User: The target is a universal stress protein from Burkholderiaceae.

Target sequence: MYQRILLAVDGSHASELALHQAILVAKASGAEVEALFVADTTDALFAPIGYDALGAEERILDYGRKTLAQAAAGLERAGVRHTTKLLEKPVSPGRISLTIVEEANQTSTDLIVLGTHGRRGLKHLVMGSVAEGVVRKTNKPVLMVRSETGT

Starting minibinder: QDDYAILTLLWRDPNGEPEFLVLEFDHNAGINNEVSDEFLELIKLIVENSEAAEKAKTPEDKKKVAEAQKKIVKQFEELLKKYEEELKKKKQ

This is the structural model for those sequences.
Amino acid sequence: MYQRILLAVDGSHASELALHQAILVAKASGAEVEALFVADTTDALFAPIGYDALGAEERILDYGRKTLAQAAAGLERAGVRHTTKLLEKPVSPGRISLTIVEEANQTSTDLIVLGTHGRRGLKHLVMGSVAEGVVRKTNKPVLMVRSETGT
Amino acid sequence: QDDYAILTLLWRDPNGEPEFLVLEFDHNAGINNEVSDEFLELIKLIVENSEAAEKAKTPEDKKKVAEAQKKIVKQFEELLKKYEEELKKKKQ
Repeated sequence: MYQRILLAVDGSHASELALHQAILVAKASGAEVEALFVADTTDALFAPIGYDALGAEERILDYGRKTLAQAAAGLERAGVRHTTKLLEKPVSPGRISLTIVEEANQTSTDLIVLGTHGRRGLKHLVMGSVAEGVVRKTNKPVLMVRSETGT
Repeated sequence: QDDYAILTLLWRDPNGEPEFLVLEFDHNAGINNEVSDEFLELIKLIVENSEAAEKAKTPEDKKKVAEAQKKIVKQFEELLKKYEEELKKKKQ
């Protein structure tokens, strides 16, 4: 019986679909869900002159807190045991996917759940850069949830 | 909510090659409990076999993991066939 699900959230629609699937899996298994937001503020550090780097960092962190609060509210309404974690990872290339994998290892996660934006089309697997990085780096099972619009 | 979700379940073969399970779900048609229940069971089996693979030390342990993985892949192929048939019905 698996006990711990790591749900990576980024506030996108695909992330909301991933939350719904994590809830379904957690209710079926009795597992606890950790909702994780990785705030990558590195791009703000290398912004061109005139870019408000400090304001951009604050907006990313605030967005992360709001995203985690929304995920926690959904988990609470579903009666799923959960925690939330916001991680900052400045100055580390490729760091969102690696951070997710390291968190999964450190917390003994049994299943990683994440959303990804796919290309339009239904005939092949399409992964975003974070999802692709996680899949290539982890030995743990990964449930990817992709949103496909009719446009 | 107007979109449909595509679910992909991935885990590594005990020998280091990734296995891809691609299962397409219509998010708005989550009424098909038989498909959902079978998918949830498949997730459980994959997680359990992944844990067994991490703990496997003897050739016999590794053989058991490989045998379980073959059964999981066969079960996934049957589920995919059912899903493709359901998708054809909806598009007709």

All structures and outcomes here are computed predictions, and none is confirmed by experiment.

Does I46L/E48D cost us anything in binding?

Model: Yes, predicted binding drops. In the binder's helix, L46 loses the contact I46 makes with the target's P141, while D48 hydrogen-bonds to the backbone of target M1 and Y2. Binder W11 and F39 also lose hydrophobic contacts, which may outweigh the new bonds. The starting design remains the reference.

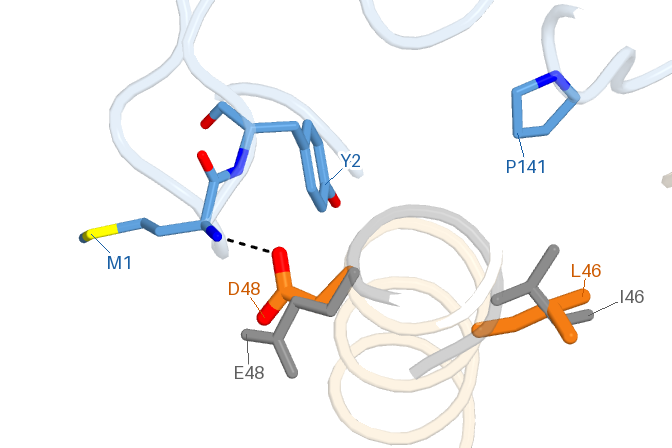
E48D and I46L beside target M1, Y2 and P141, with old side chains gray, new ones orange and target residues blue. The close-ups each come from a single predicted structure, whose polar contacts are dashed; the text goes by what most predictions agree on, which may be fewer bonds.

User: Would F20L/I46L bind better or worse than the reference?

Model: Worse, by prediction, and the binder cannot be placed reliably. F20 has no lasting target contact to lose. Both candidates carrying I46L fall behind, which casts suspicion on that edit without isolating it.

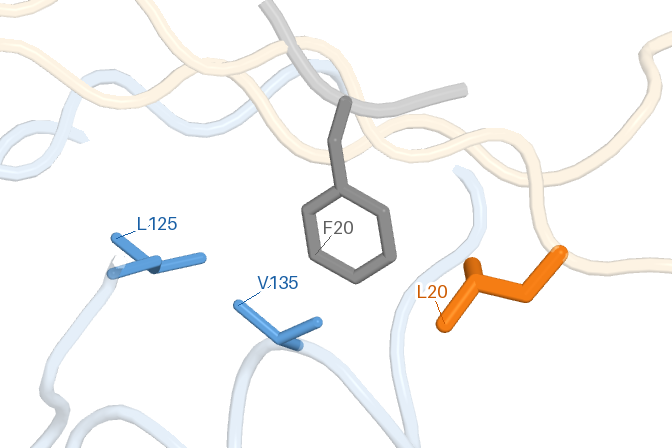
F20L near target L125 and V135, with the variant laid onto the earlier design's pose.

User: What does E24D/L40E do to binding?

Model: It sharply weakens predicted binding and leaves the pose uncertain. Binder E24 only grazes target L122, but L40 rests against the target's L24, V25 and A28. A charge on that hydrophobic patch is the likelier problem.

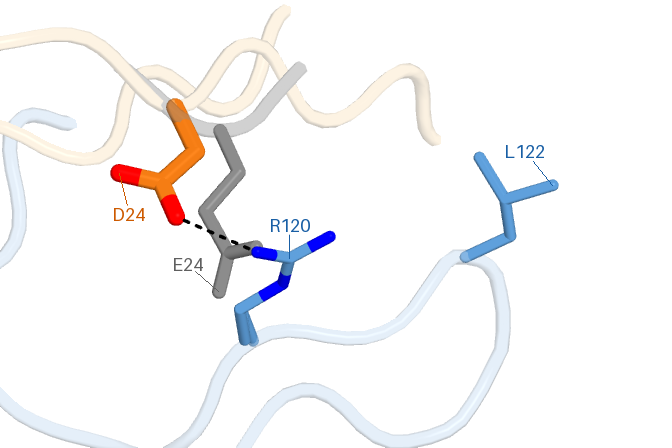
E24D near target R120 and L122.

User: Does F20Y/S36N compromise binding?

Model: No, it is a predicted improvement and becomes the reference. Neither position touches the target consistently before or after, so the contacts don't explain the gain.

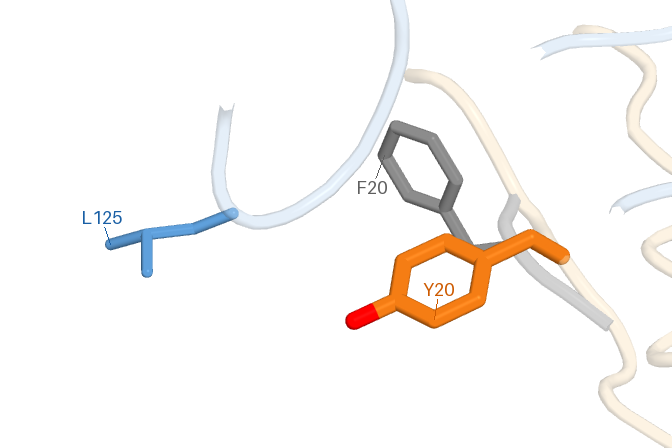
F20Y near target L125.

User: Is binding preserved with A5L/L10A?

Model: Preserved and improved in the model, so both edits carry forward. They lie in the binder's first strand, which pairs with a target strand. A10 keeps leucine's backbone hydrogen bond to target V142 and its contact with V135, so bulk seems unnecessary there. L5 extends alanine's light contacts to target Q21 and V145, and binder D3 gains a backbone bond to target E148.

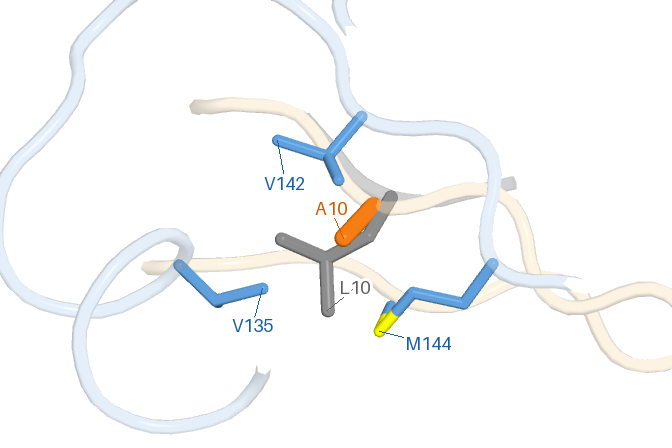
L10A with target V135, V142 and M144.

User: Is binding worse or better with D2L/W11F/V22E/E34D?

Model: Better, as predicted, making this the reference. E22, on the binder's second strand, forms a new salt bridge with target R146, and binder P18, Y20 and I43 pick up hydrophobic contacts. These gains may offset L2 giving up hydrogen bonds to target H13 and S147, and F11 slipping off target P141. Position 34 stays clear of the target.

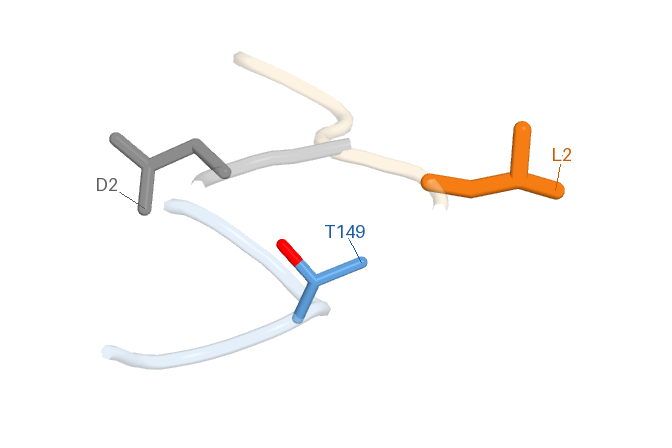
D2L near target T149, with the old binder laid onto the new pose.

User: Does L2H/L7S/T8Y/S50F cost us anything?

Model: Yes, a great deal of predicted binding. S7 replaces leucine's packing against target Q21 and V145 with a hydrogen bond to Q21. H2, Y8 and F50 all add contacts, but binder L9 loses target L143 and the E22 salt bridge disappears. Losing hydrophobic packing along the paired strand plausibly matters more than the additions.

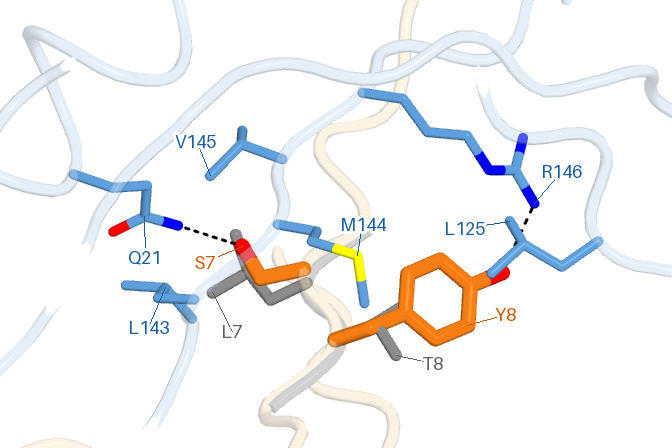
T8Y and L7S with target Q21, L125 and L143 through R146.

User: Would D3E/A10G/P18I/E51K bind better or worse?

Model: Neither; the prediction is about level, and the reference stays. K51 turns a like-charge pairing with target D110 into a salt bridge, E3 hydrogen-bonds to target H13 and S147, and I18 reaches target R136. G10 keeps its backbone bond but loses target V135, so gains and losses may cancel.

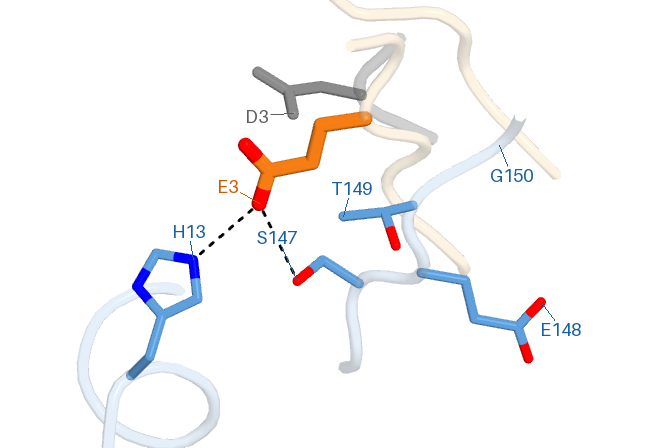
D3E with target H13 and S147 through G150.

User: What does I6M/V47F do to binding?

Model: It weakens it greatly in the model. M6 holds target R146 but loses E148. Binder V47 nestles among the target's Y2, D110, L111 and P141, whereas F47 keeps only D110 and P141. Nearby binder I43 and S50 lose contacts too, suggesting that the ring is too bulky for the helix to seat well.

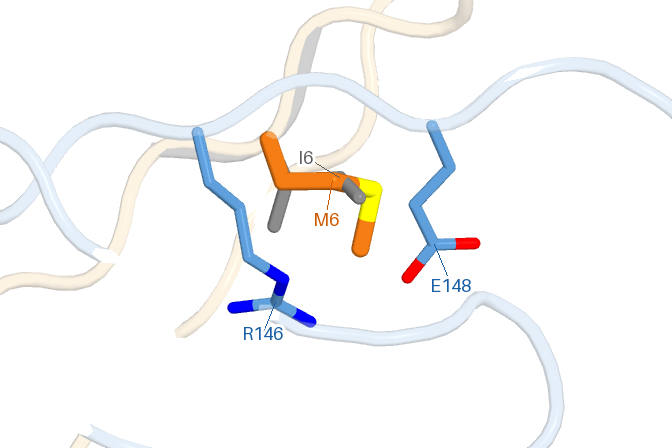
I6M with target R146 and E148.

User: Does I6E/A10V/Y20M/E24Y compromise binding?

Model: Yes, predicted binding falls. E6 gains a salt bridge with target R146 but loses E148, and binder E22 loses its own bridge to R146, so the charge pair may simply have moved. M20 gives up tyrosine's contacts with target V135 and M144. V10 behaves like alanine, and Y24 finds no partner.

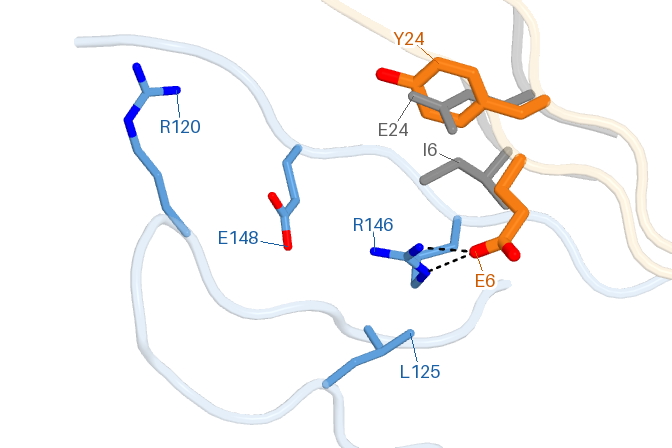
I6E and E24Y with target R120, L125, R146 and E148.

User: Is binding preserved with L2S/E51K?

Model: Yes, predicted binding is essentially unchanged, and the reference stays. S2 makes a backbone bond with target G150, and K51 again bridges to target D110. Fixing that charge mismatch looks sensible, yet brings no clear gain in this pair.

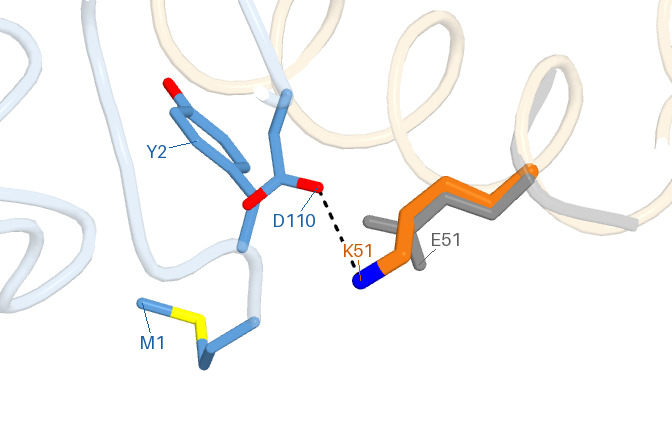
E51K with target M1, Y2 and D110.

User: Is binding worse or better with D3H/Y4K/R12Y/V47L?

Model: Worse, according to the prediction. Binder R12 hydrogen-bonds to the backbone of target V135, R136 and T138, at the end of a helix. Y12 loses the R136 bond, though it lies against the following loop. L47 loses target Y2 and D110, again hinting that valine fits better. K4 keeps its backbone bond to target E148 but loses tyrosine's packing, and H3 remains peripheral.

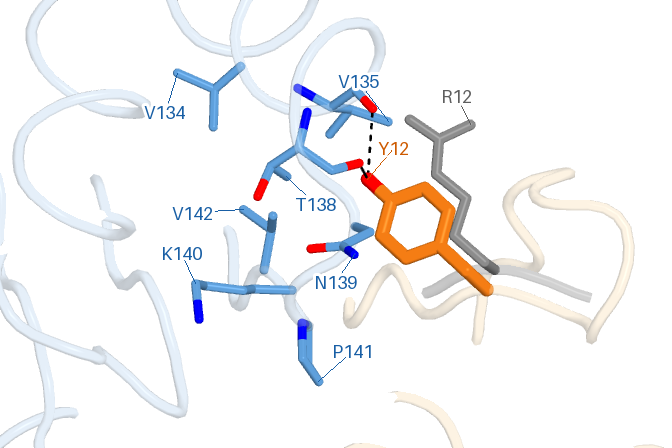
R12Y with target V134, V135 and T138 through V142.

User: Does T8Y/R12H/I43R/E51L cost us anything?

Model: Yes, the predicted loss is large, and no dependable pose emerges. I43R puts a charge where isoleucine meets the target's hydrophobic L111 and L143, and histidine is probably too short to reproduce R12's bonds. T8Y appears in a second heavy loss, though never alone.

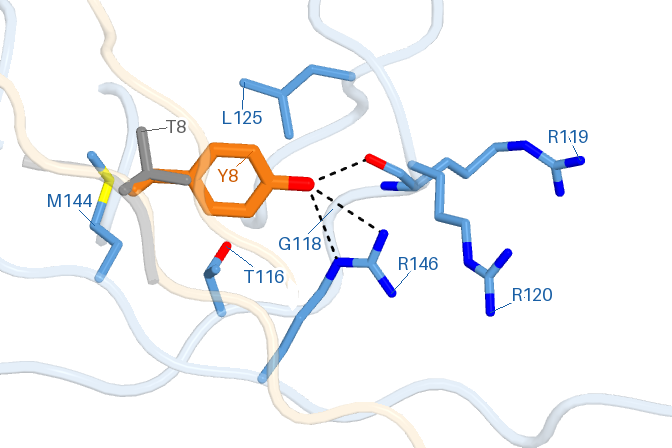
T8Y with target T116, G118, R119, R120, L125, M144 and R146.

User: Would E24K/L40I/K44V/E51K bind better or worse?

Model: Better, in the model, and it becomes the reference. K24 forms a salt bridge with target E148, and K51 bridges to target D110 while bonding to Y2's backbone. I40 covers target L24 as well as V25. V44 trades lysine's contact with target Y2 for one with S29 and a backbone bond to Q3. Binder I46 and P18 lose their target contacts, so those seem dispensable. Earlier E51K candidates only break even, which suggests that the other edits contribute.

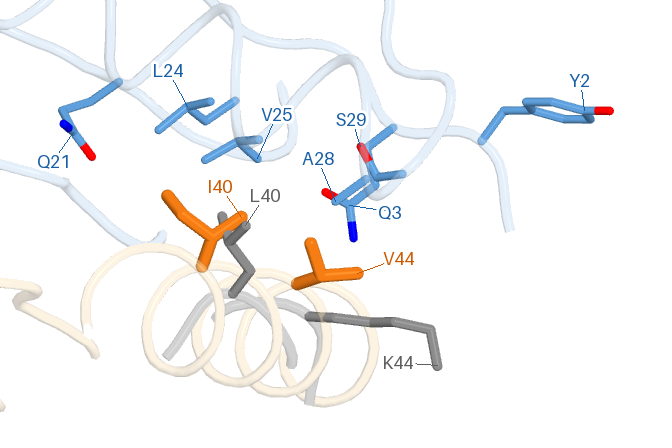
L40I and K44V with target Y2, Q3, Q21, L24, V25, A28 and S29.

User: What does Q1S/D3Q/I6V/I43V do to binding?

Model: Nothing notable; predicted binding holds steady, and the reference stays. V6 keeps the backbone bond to target R146 and contact with R146 and E148, losing only S147. V43 merely brushes target L143, where isoleucine sits firmly, and S1 and Q3 touch the target only lightly. The smaller branched side chains appear tolerated.

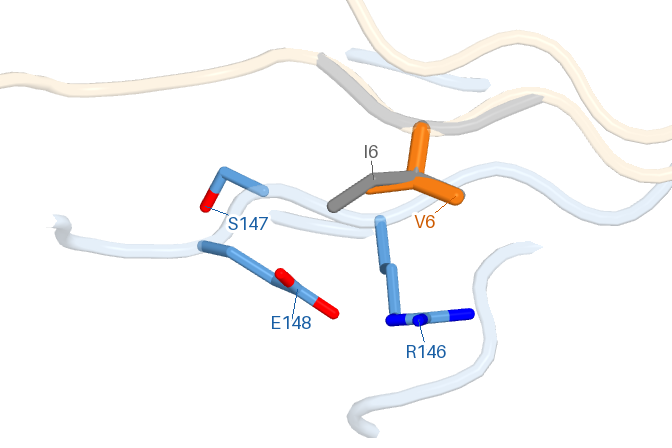
I6V with target R146, S147 and E148.

User: Which design is best overall?

Model: The E24K/L40I/K44V/E51K candidate, which also carries F20Y/S36N, A5L/L10A and D2L/W11F/V22E/E34D. Its modelled interface is confident, and it is predicted to bind far better than the start.

Its sequence: QLDYLILTLAFRDPNGEPEYLELKFDHNAGINNDVNDEFIELIVLIVENSKAAEKAKTPEDKKKVAEAQKKIVKQFEELLKKYEEELKKKKQ

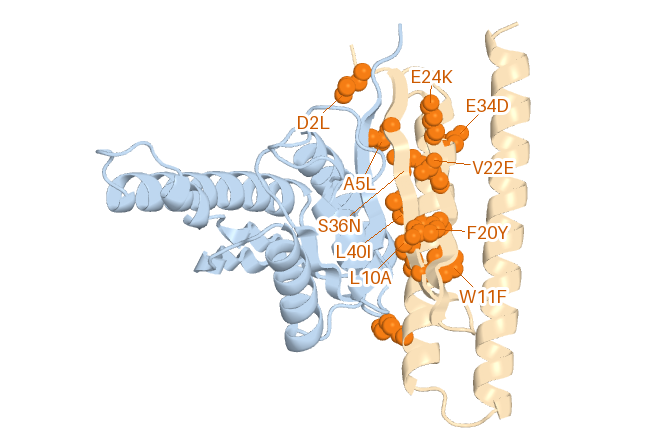
The final complex, with the target pale blue, the binder pale orange and side chains that differ from the start as orange spheres.

User: What does this target want from a binder?

Model: The predictions favor a strand that pairs with the target's V142 to E148 stretch, through backbone bonds from binder positions 4, 6, 8 and 10. Along it they favor isoleucine or valine at 6, leucine at 5, 7 and 9, threonine at 8 and a small residue such as alanine at 10. Arginine at 12 suits the exposed backbone of target V135, R136 and T138.

On the binder's helix, they favor branched hydrophobic residues: at 40 against target L24 and V25, at 43 against L143, and valine at 47 beside L111 and P141. Around this core, the best design has tyrosine at 20 against target V135, and lysines at 24 and 51 facing target E148 and D110, though a new salt bridge does not guarantee a predicted gain.

The predictions argue against charges at 40 or 43, larger residues at 47, serine at 7, tyrosine at 8, leucine at 46 and replacing R12. Every edit comes in a group, so these preferences are inferences about individual positions.